# Designing a minibinder against a Neisseriaceae DUF6911 family protein

Target, a DUF6911 family protein from Neisseriaceae: MKNLNFGGYGILDSNERVQFPHFINPTREIIDEIVSKTVEYNRGLIGISINPEPDIGIFQLTVEYDSGNYLPLLSMYLDDGDTDIKNWIEPKNKGKNIDIGGYFYPCEFTTKNLQVIKNLLITFIEDSNLLIHIMK

Starting binder: MEESELYQLLKLLGEVRKIDKELKEILREIYDHLVFYGDAEEAIKEAKESLADFAEELKKSGIKNPEKRIETLKKFIEIAEEYLKKNQ

A model of the two together, with the target as the first chain:
Amino acid sequence: MKNLNFGGYGILDSNERVQFPHFINPTREIIDEIVSKTVEYNRGLIGISINPEPDIGIFQLTVEYDSGNYLPLLSMYLDDGDTDIKNWIEPKNKGKNIDIGGYFYPCEFTTKNLQVIKNLLITFIEDSNLLIHIMK
Amino acid sequence: MEESELYQLLKLLGEVRKIDKELKEILREIYDHLVFYGDAEEAIKEAKESLADFAEELKKSGIKNPEKRIETLKKFIEIAEEYLKKNQ
């Protein structure tokens, strides 16, 4: 039987880390509440993982955020055991690379739209395989 | 190009799961405490204590390549500590 572990944290402008509650099999309402809560913090991370991990396929979705920019990353195991990471692509988001958590990413991998983030996390809990068609 | 600590940890988890499921479970638990649960300092301390116990048990068991398992756990802990310093 598989469970979905949902958790994360935020870091205030003071650099204080605040741990969000950990949830097992989160609801849409919990996803909405936690994603909305992230705007209170300068940066952080939220995410969902599958337990037990599958041998092949999607095993987690993480969203690192920094200064209003959200970076969703989908992690999956390939047939050969390698790990693949897929990105959200925002083609109209052109510009310089963005600093998220001290590392630079193409800005088109990020979004400022919280509804995109909520939808990705909800899709993960309801039918994670659809994310393979949404993320690149 | 420099990969983030989280990317490095995920890559190492993937490599380990191919050859050593027991070690992968230990590393994944540390990763979860680092990323999702928030008690990473205690998890890293427990992992370091487990490393000592792990090394002793491997010597007694006669399992092949005990040094490789110990080296892998040390590498994972070092990367996890670097992540924690940057995000604490």

All structures and binding effects here are computational predictions, with no experimental measurements behind them.

## Trial 1: Lys18→His

With Lys18→His in its first helix, the binder underperforms the starting design in silico. The lysine packs against target Gly81 and forms a salt bridge with Asp82. Histidine is shorter and mostly uncharged, but the mutant cannot be placed reliably on the target, so the cause is uncertain. The starting design remains the current lead.

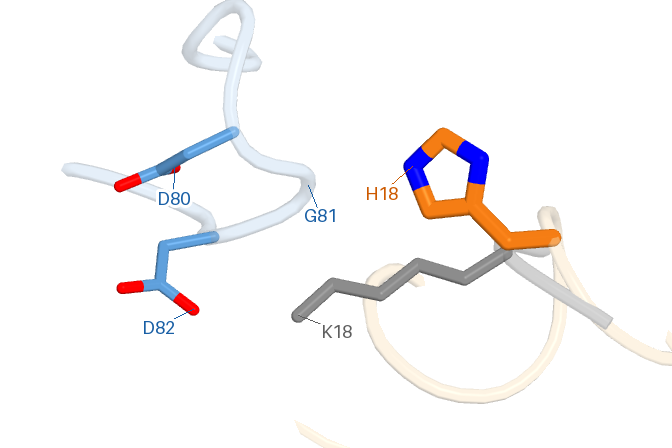
Lys18→His near target Asp80, Gly81 and Asp82, with the old side chain gray, the new one orange and target residues blue. These views use one predicted model apiece and draw its polar contacts as dashes; some don't hold up in repeat predictions, and the text doesn't count them.

## Trial 2: Tyr7→Met

Tyr7→Met, also in the first helix, leaves predicted affinity about the same. Tyrosine lies against the target's hydrophobic Leu73 and Ile85, while methionine touches only Ile85. A flexible nonpolar chain seems an adequate substitute for the ring, but the current lead keeps tyrosine.

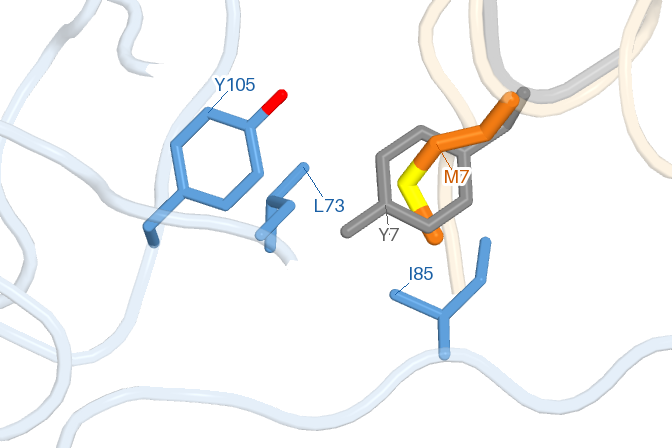
Tyr7→Met beside target Leu73, Ile85 and Tyr105.

## Trial 3: Phe36→Ser

Phe36→Ser, in the second helix, is predicted to diminish binding. The phenylalanine covers target strand residues Gly7, Gly47, Ile48 and Ser49, and its backbone hydrogen-bonds to Gln19. Glycines leave room for a ring to rest on a sheet, and serine is probably too small to fill that space. The mutant has no dependable binding pose and is discarded.

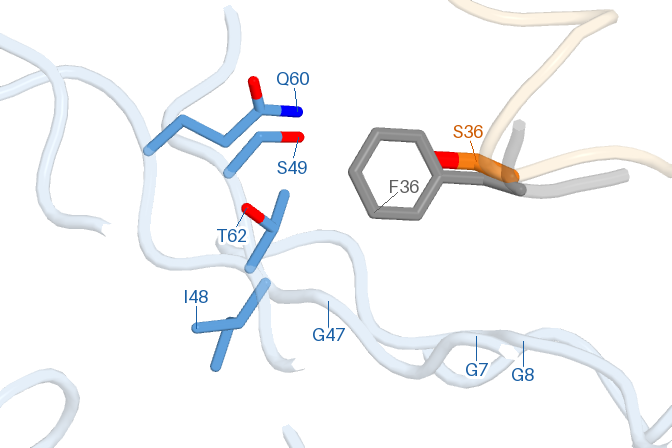
Phe36→Ser with target Gly7, Gly47, Ile48 and Ser49.

## Trial 4: Leu10→Ile

The modelled interface improves with Leu10→Ile. This first-helix position trades packing on target Phe59 for packing on Ile85, and binder Leu6 gains a contact with target Leu45. The two side chains are isomers, so the benefit plausibly comes from shape, with isoleucine branching closer to the backbone. The mutant becomes the current lead.

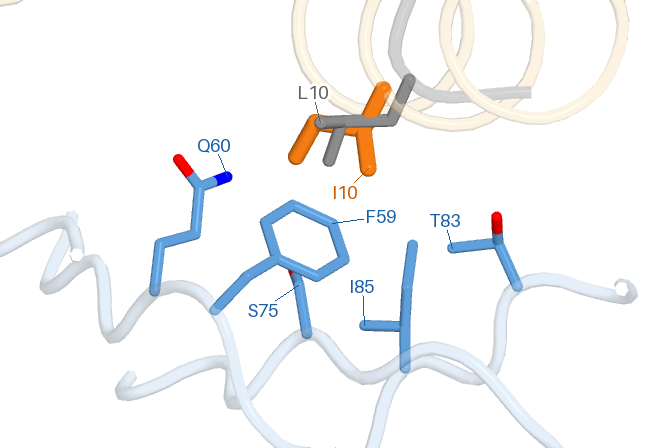
Leu10→Ile near target Phe59 and Ile85.

## Trial 5: Glu5→Tyr

Glu5→Tyr makes no appreciable difference in silico. From the first helix, glutamate both packs on and hydrogen-bonds to target Tyr103; tyrosine only packs. Binder Ser4 and Lys86 gain hydrogen bonds to target Tyr105 and the Gly101 backbone, while binder Arg17 loses its salt bridge to target Asp55. These shifts may cancel, and glutamate stays.

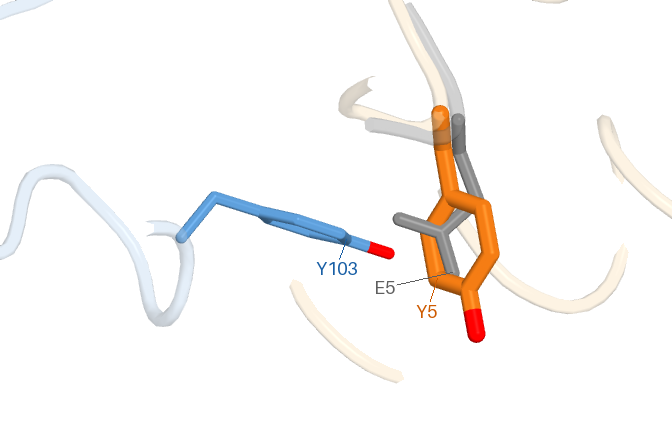
Glu5→Tyr next to target Tyr103.

## Trial 6: Lys18→Gly

Predicted binding holds steady with Lys18→Gly. Glycine makes no lasting target contact, giving up the packing on Gly81 and Asp82 and the salt bridge, while binder Arg28 gains packing on target Glu53. The ion pair is evidently dispensable in this design, so its loss alone is unlikely to explain the histidine result. Lysine is retained.

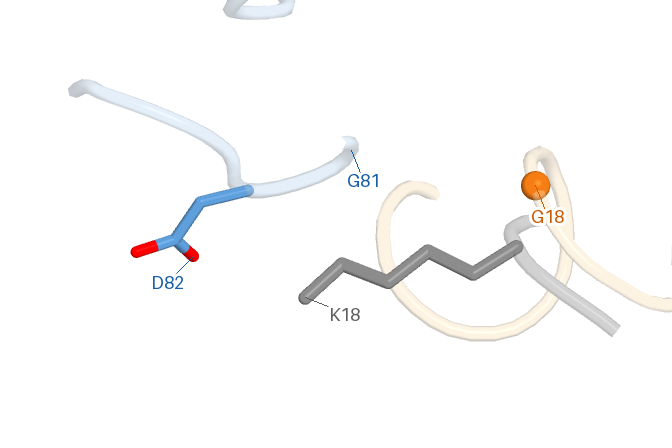
Lys18→Gly opposite target Gly81 and Asp82.

## Trial 7: Tyr37→Gly

Tyr37→Gly, in the loop after the second helix, is predicted to boost binding. Tyrosine rests on target His22, whereas glycine only grazes target Arg17 and Gln19.

Its neighbours adjust. Binder Phe36 moves from target Gly47 and Ile48 toward Asn5 and Phe6, and binder Val35 gains a backbone hydrogen bond to target Gln19. A smaller, more flexible residue may let the helix end settle against the sheet. This design is the new lead.

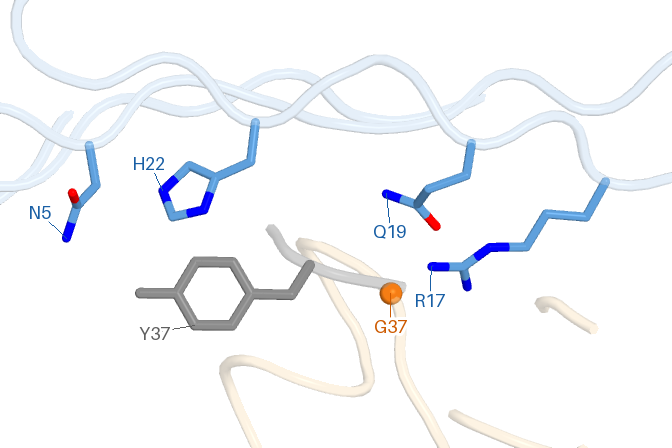
Tyr37→Gly with target Asn5, Arg17, Gln19 and His22.

## Trial 8: Glu3→Lys

Glu3→Lys, in the binder's N-terminal loop, leaves the modelled interface essentially unchanged. Either residue only brushes target Tyr103, which may be why reversing the charge matters so little. The mutation is not kept.

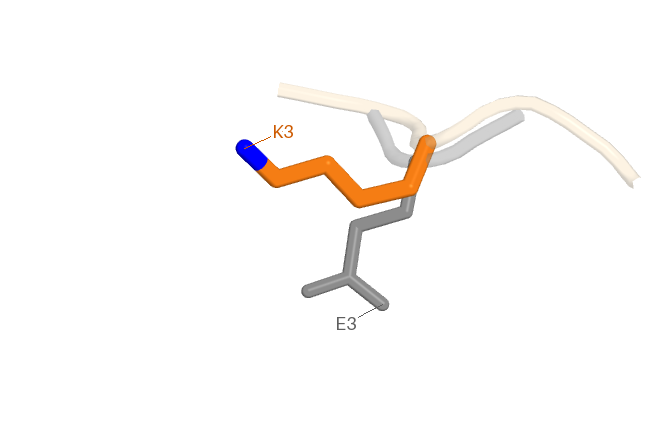
Glu3→Lys, with no target residue close enough to be drawn.

## Trial 9: Arg17→Phe

With Arg17→Phe in its first helix, the binder is predicted to bind far more weakly. Arginine hydrogen-bonds to the backbone of target Asp55 and packs on Tyr77. Phenylalanine packs on both but cannot donate a hydrogen bond, and binder Lys18 loses its packing on target Asp82. A nonpolar ring appears to be a poor match for this acidic loop, and arginine stays.

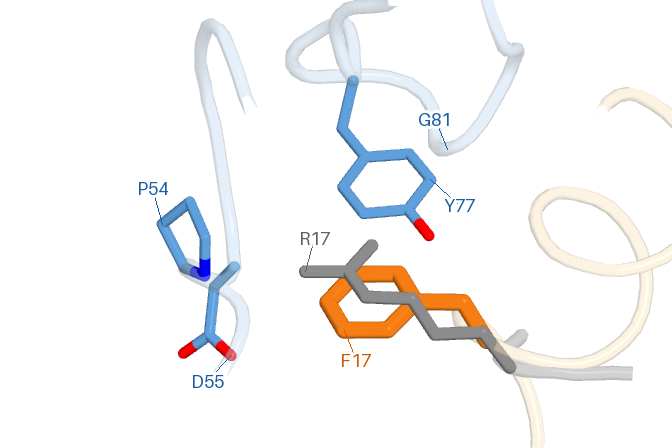
Arg17→Phe near target Pro54, Asp55 and Tyr77.

## Trial 10: Glu5→Phe

Predicted affinity is lower with Glu5→Phe. The ring packs on target Tyr103 without glutamate's hydrogen bond. Farther away, the binder loses hydrogen bonds from Tyr31 to target Gln60 and from the Phe36 backbone to target Gln19.

Tyrosine also lacked the bond to Tyr103 yet was tolerated in an earlier lead, so these wider losses may matter more. The current lead is unchanged.

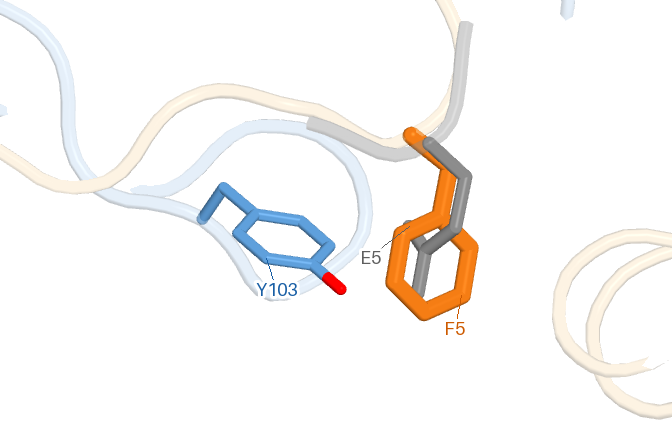
Glu5→Phe against target Tyr103.

## Trial 11: Lys18→Phe, Val35→His and Phe36→Gln

Together, Lys18→Phe, Val35→His and Phe36→Gln underperform by a wide margin in silico. In the current lead, Lys18 pairs with target Asp82, Val35 packs on target Leu45, and Phe36 covers target Asn5, Phe6, Gly7 and His22. No trustworthy pose emerges for the mutant. Making the hydrophobic pair polar is a plausible cause, but no single mutation can be blamed, and all are dropped.

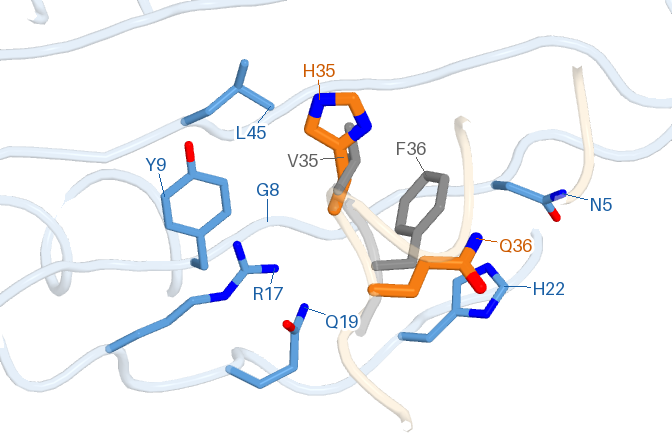
Val35→His and Phe36→Gln near target Asn5, Gln19, His22 and Leu45.

## Trial 12: Ser4→Arg

The modelled interface deteriorates sharply with Ser4→Arg. The small serine, in the N-terminal loop, sits against target Tyr103. A long, charged arginine may not fit there, although the mutant's placement is too uncertain to show a clash. Serine remains.

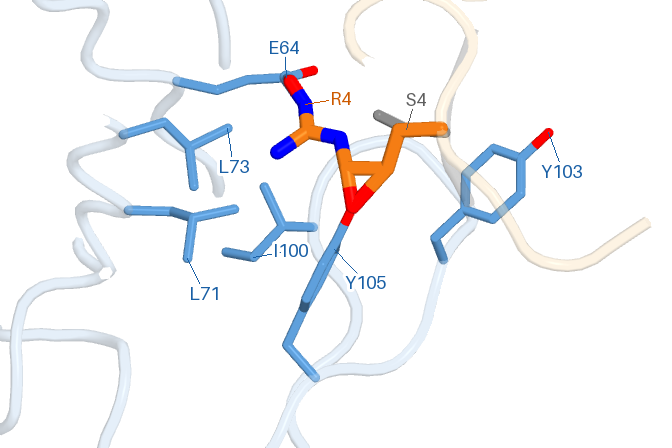
Ser4→Arg with target Glu64, Tyr103 and Tyr105.

## Trial 13: Arg17→His

Arg17→His is predicted to diminish binding greatly. Like arginine, histidine hydrogen-bonds to the target Asp55 backbone and packs on Tyr77, and it also bonds to the Pro54 backbone. However, binder Lys11 and Lys18 lose packing on target Ile85 and Asp82, respectively.

Hydrogen bonding alone is therefore not enough. Both rings tried here lack arginine's reach and reliable positive charge, which may be what this site prefers. The current lead stands.

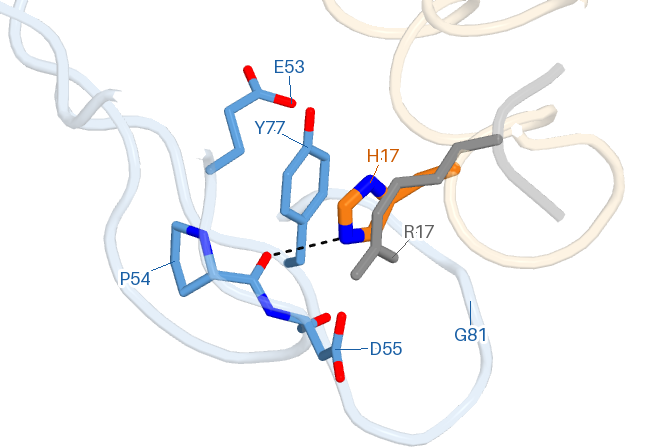
Arg17→His beside target Pro54, Asp55 and Tyr77.

## Trial 14: Glu3→Tyr

The Glu3→Tyr mutant strongly outperforms the current lead in silico and replaces it. Tyrosine, like glutamate, makes only glancing contact with target Tyr103, so the contacts do not explain the gain. Removing the negative charge is unlikely to be the whole reason, since lysine brought no benefit.

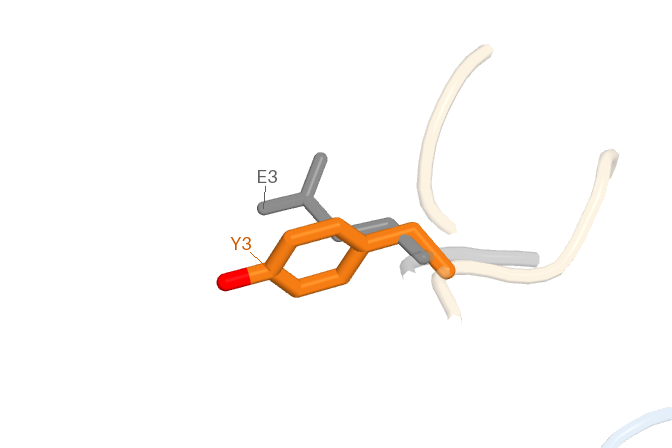
Glu3→Tyr, with no target residue near enough to appear.

## Trial 15: Tyr7→Gln

Tyr7→Gln gives a binder predicted to bind more weakly. Glutamine leaves target Ile85, hydrogen-bonds to Glu64 and Tyr105, and packs on Leu73 and Tyr105. Meanwhile, binder Leu6 loses its packing on target Thr62 and Glu64, and binder Ser4 loses its bond to Tyr105. The new polar contacts apparently fail to make up for these losses, so tyrosine is kept.

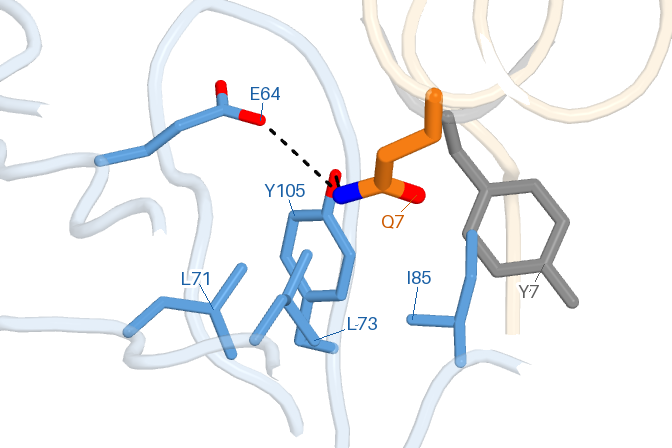
Tyr7→Gln among target Glu64, Leu73, Ile85 and Tyr105.

## Trial 16: Lys18→Gln

With Lys18→Gln, predicted affinity is much lower. Glutamine exchanges the salt bridge to target Asp82 for packing and a hydrogen bond on the Gly81 backbone. Binder Lys86 also loses its hydrogen bond to the target Gly101 backbone. Since glycine was tolerated at position 18, the missing salt bridge does not readily account for so large a drop. Lysine stays.

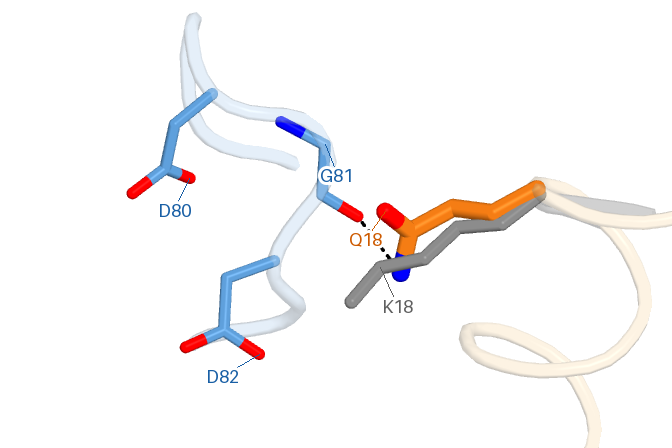
Lys18→Gln near target Asp80, Gly81 and Asp82.

## Trial 17: Tyr7→Ile

Tyr7→Ile underperforms markedly in silico and is set aside. Isoleucine packs on target Leu73 instead of Ile85, and binder Ser4 and Leu6 lose the same contacts as they did with glutamine. Hydrophobicity alone does not seem to suffice. Tyrosine and methionine both reach Ile85, while glutamine and isoleucine do not, suggesting that reach matters here.

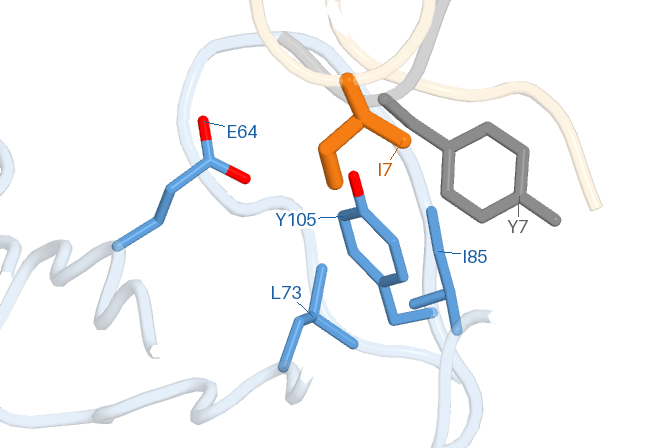
Tyr7→Ile with target Glu64, Leu73, Ile85 and Tyr105.

## Trial 18: Ser4→Gly, Val35→Ile and Gln88→Asn

With Ser4→Gly, Val35→Ile and Gln88→Asn combined, the binder is predicted to bind more tightly and becomes the current lead. Gly4 gives up serine's packing on target Tyr103 but still hydrogen-bonds to Tyr105, using its backbone. Ile35 preserves valine's contacts with target Leu45 and Gln19, and the terminal Asn88, like glutamine, hardly meets target Arg17.

Binder Tyr3 now hydrogen-bonds to target Asn87 and packs on Tyr105, while binder Tyr7 regains target Leu73. The N-terminal segment may be seated better, but the credit belongs to the mutations as a set.

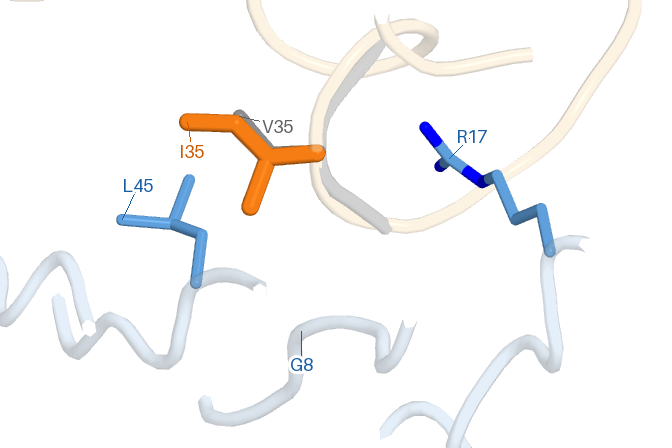
Val35→Ile near target Gly8, Arg17 and Leu45.

## Trial 19: Lys18→Gln

On this lead, Lys18→Gln leaves predicted affinity roughly level. Glutamine again swaps target Asp82 for Gly81, but this time no loss is seen at binder Lys86. The same local change thus has different outcomes in different backgrounds, which cautions against drawing a rule from one trial. The mutation is not adopted.

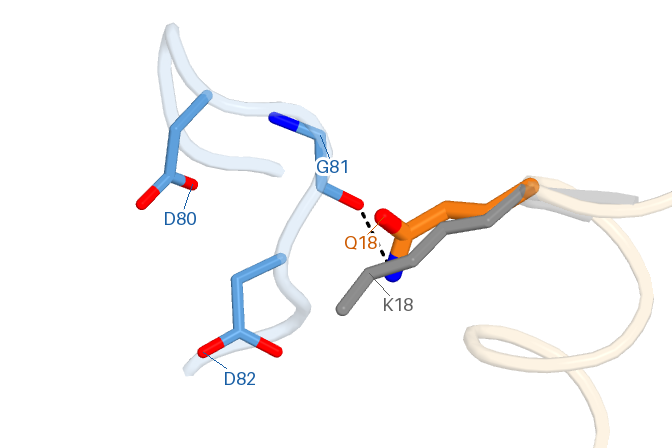
Lys18→Gln opposite target Asp80, Gly81 and Asp82.

## The final design

The best design is the lead from trial 18, which far outperforms the starting binder in silico and has a confidently modelled interface. It carries Glu3→Tyr, Ser4→Gly, Leu10→Ile, Val35→Ile, Tyr37→Gly and Gln88→Asn.

Final binder: MEYGELYQLIKLLGEVRKIDKELKEILREIYDHLIFGGDAEEAIKEAKESLADFAEELKKSGIKNPEKRIETLKKFIEIAEEYLKKNN

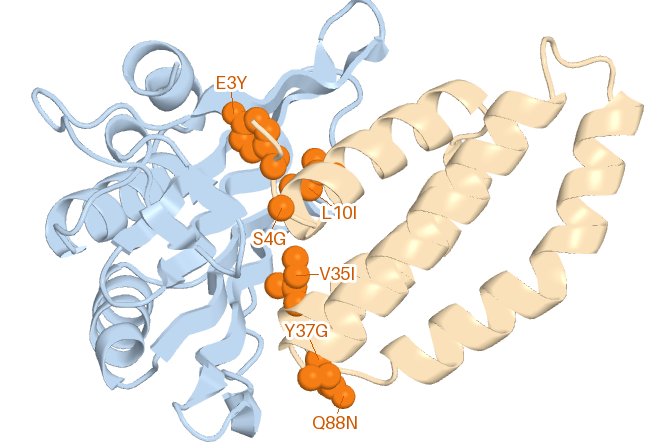
The final complex, with the target pale blue, the binder pale orange and side chains that differ from the start as orange spheres.

## What this target wants from a binder

Along the binder's first helix, the predictions favor hydrophobic packing on the target's strands. Binder Leu6 meets target Leu45, Thr62 and Glu64, while Ile10 and a long side chain at position 7, tyrosine or methionine, reach target Ile85. Binder Arg17 is preferred against target Asp55 and Tyr77. Lysine at position 18 is a reasonable choice, though its salt bridge is not consistently needed.

Near target Tyr103 and Tyr105, the models favor tyrosine at binder position 3, a small residue at 4, and glutamate or tyrosine at 5. Where the second helix ends, they favor valine or isoleucine at 35 against target Leu45, phenylalanine at 36 over target Gly7, and glycine at 37. Binder Tyr83, Lys86 and Asn87 add hydrogen bonds to target Tyr9, Arg17, Arg43 and Gly101, though these positions are not varied.

The predictions argue against arginine at binder position 4, phenylalanine at 5, glutamine or isoleucine at 7, phenylalanine or histidine at 17, histidine at 18, and a small polar residue in place of Phe36.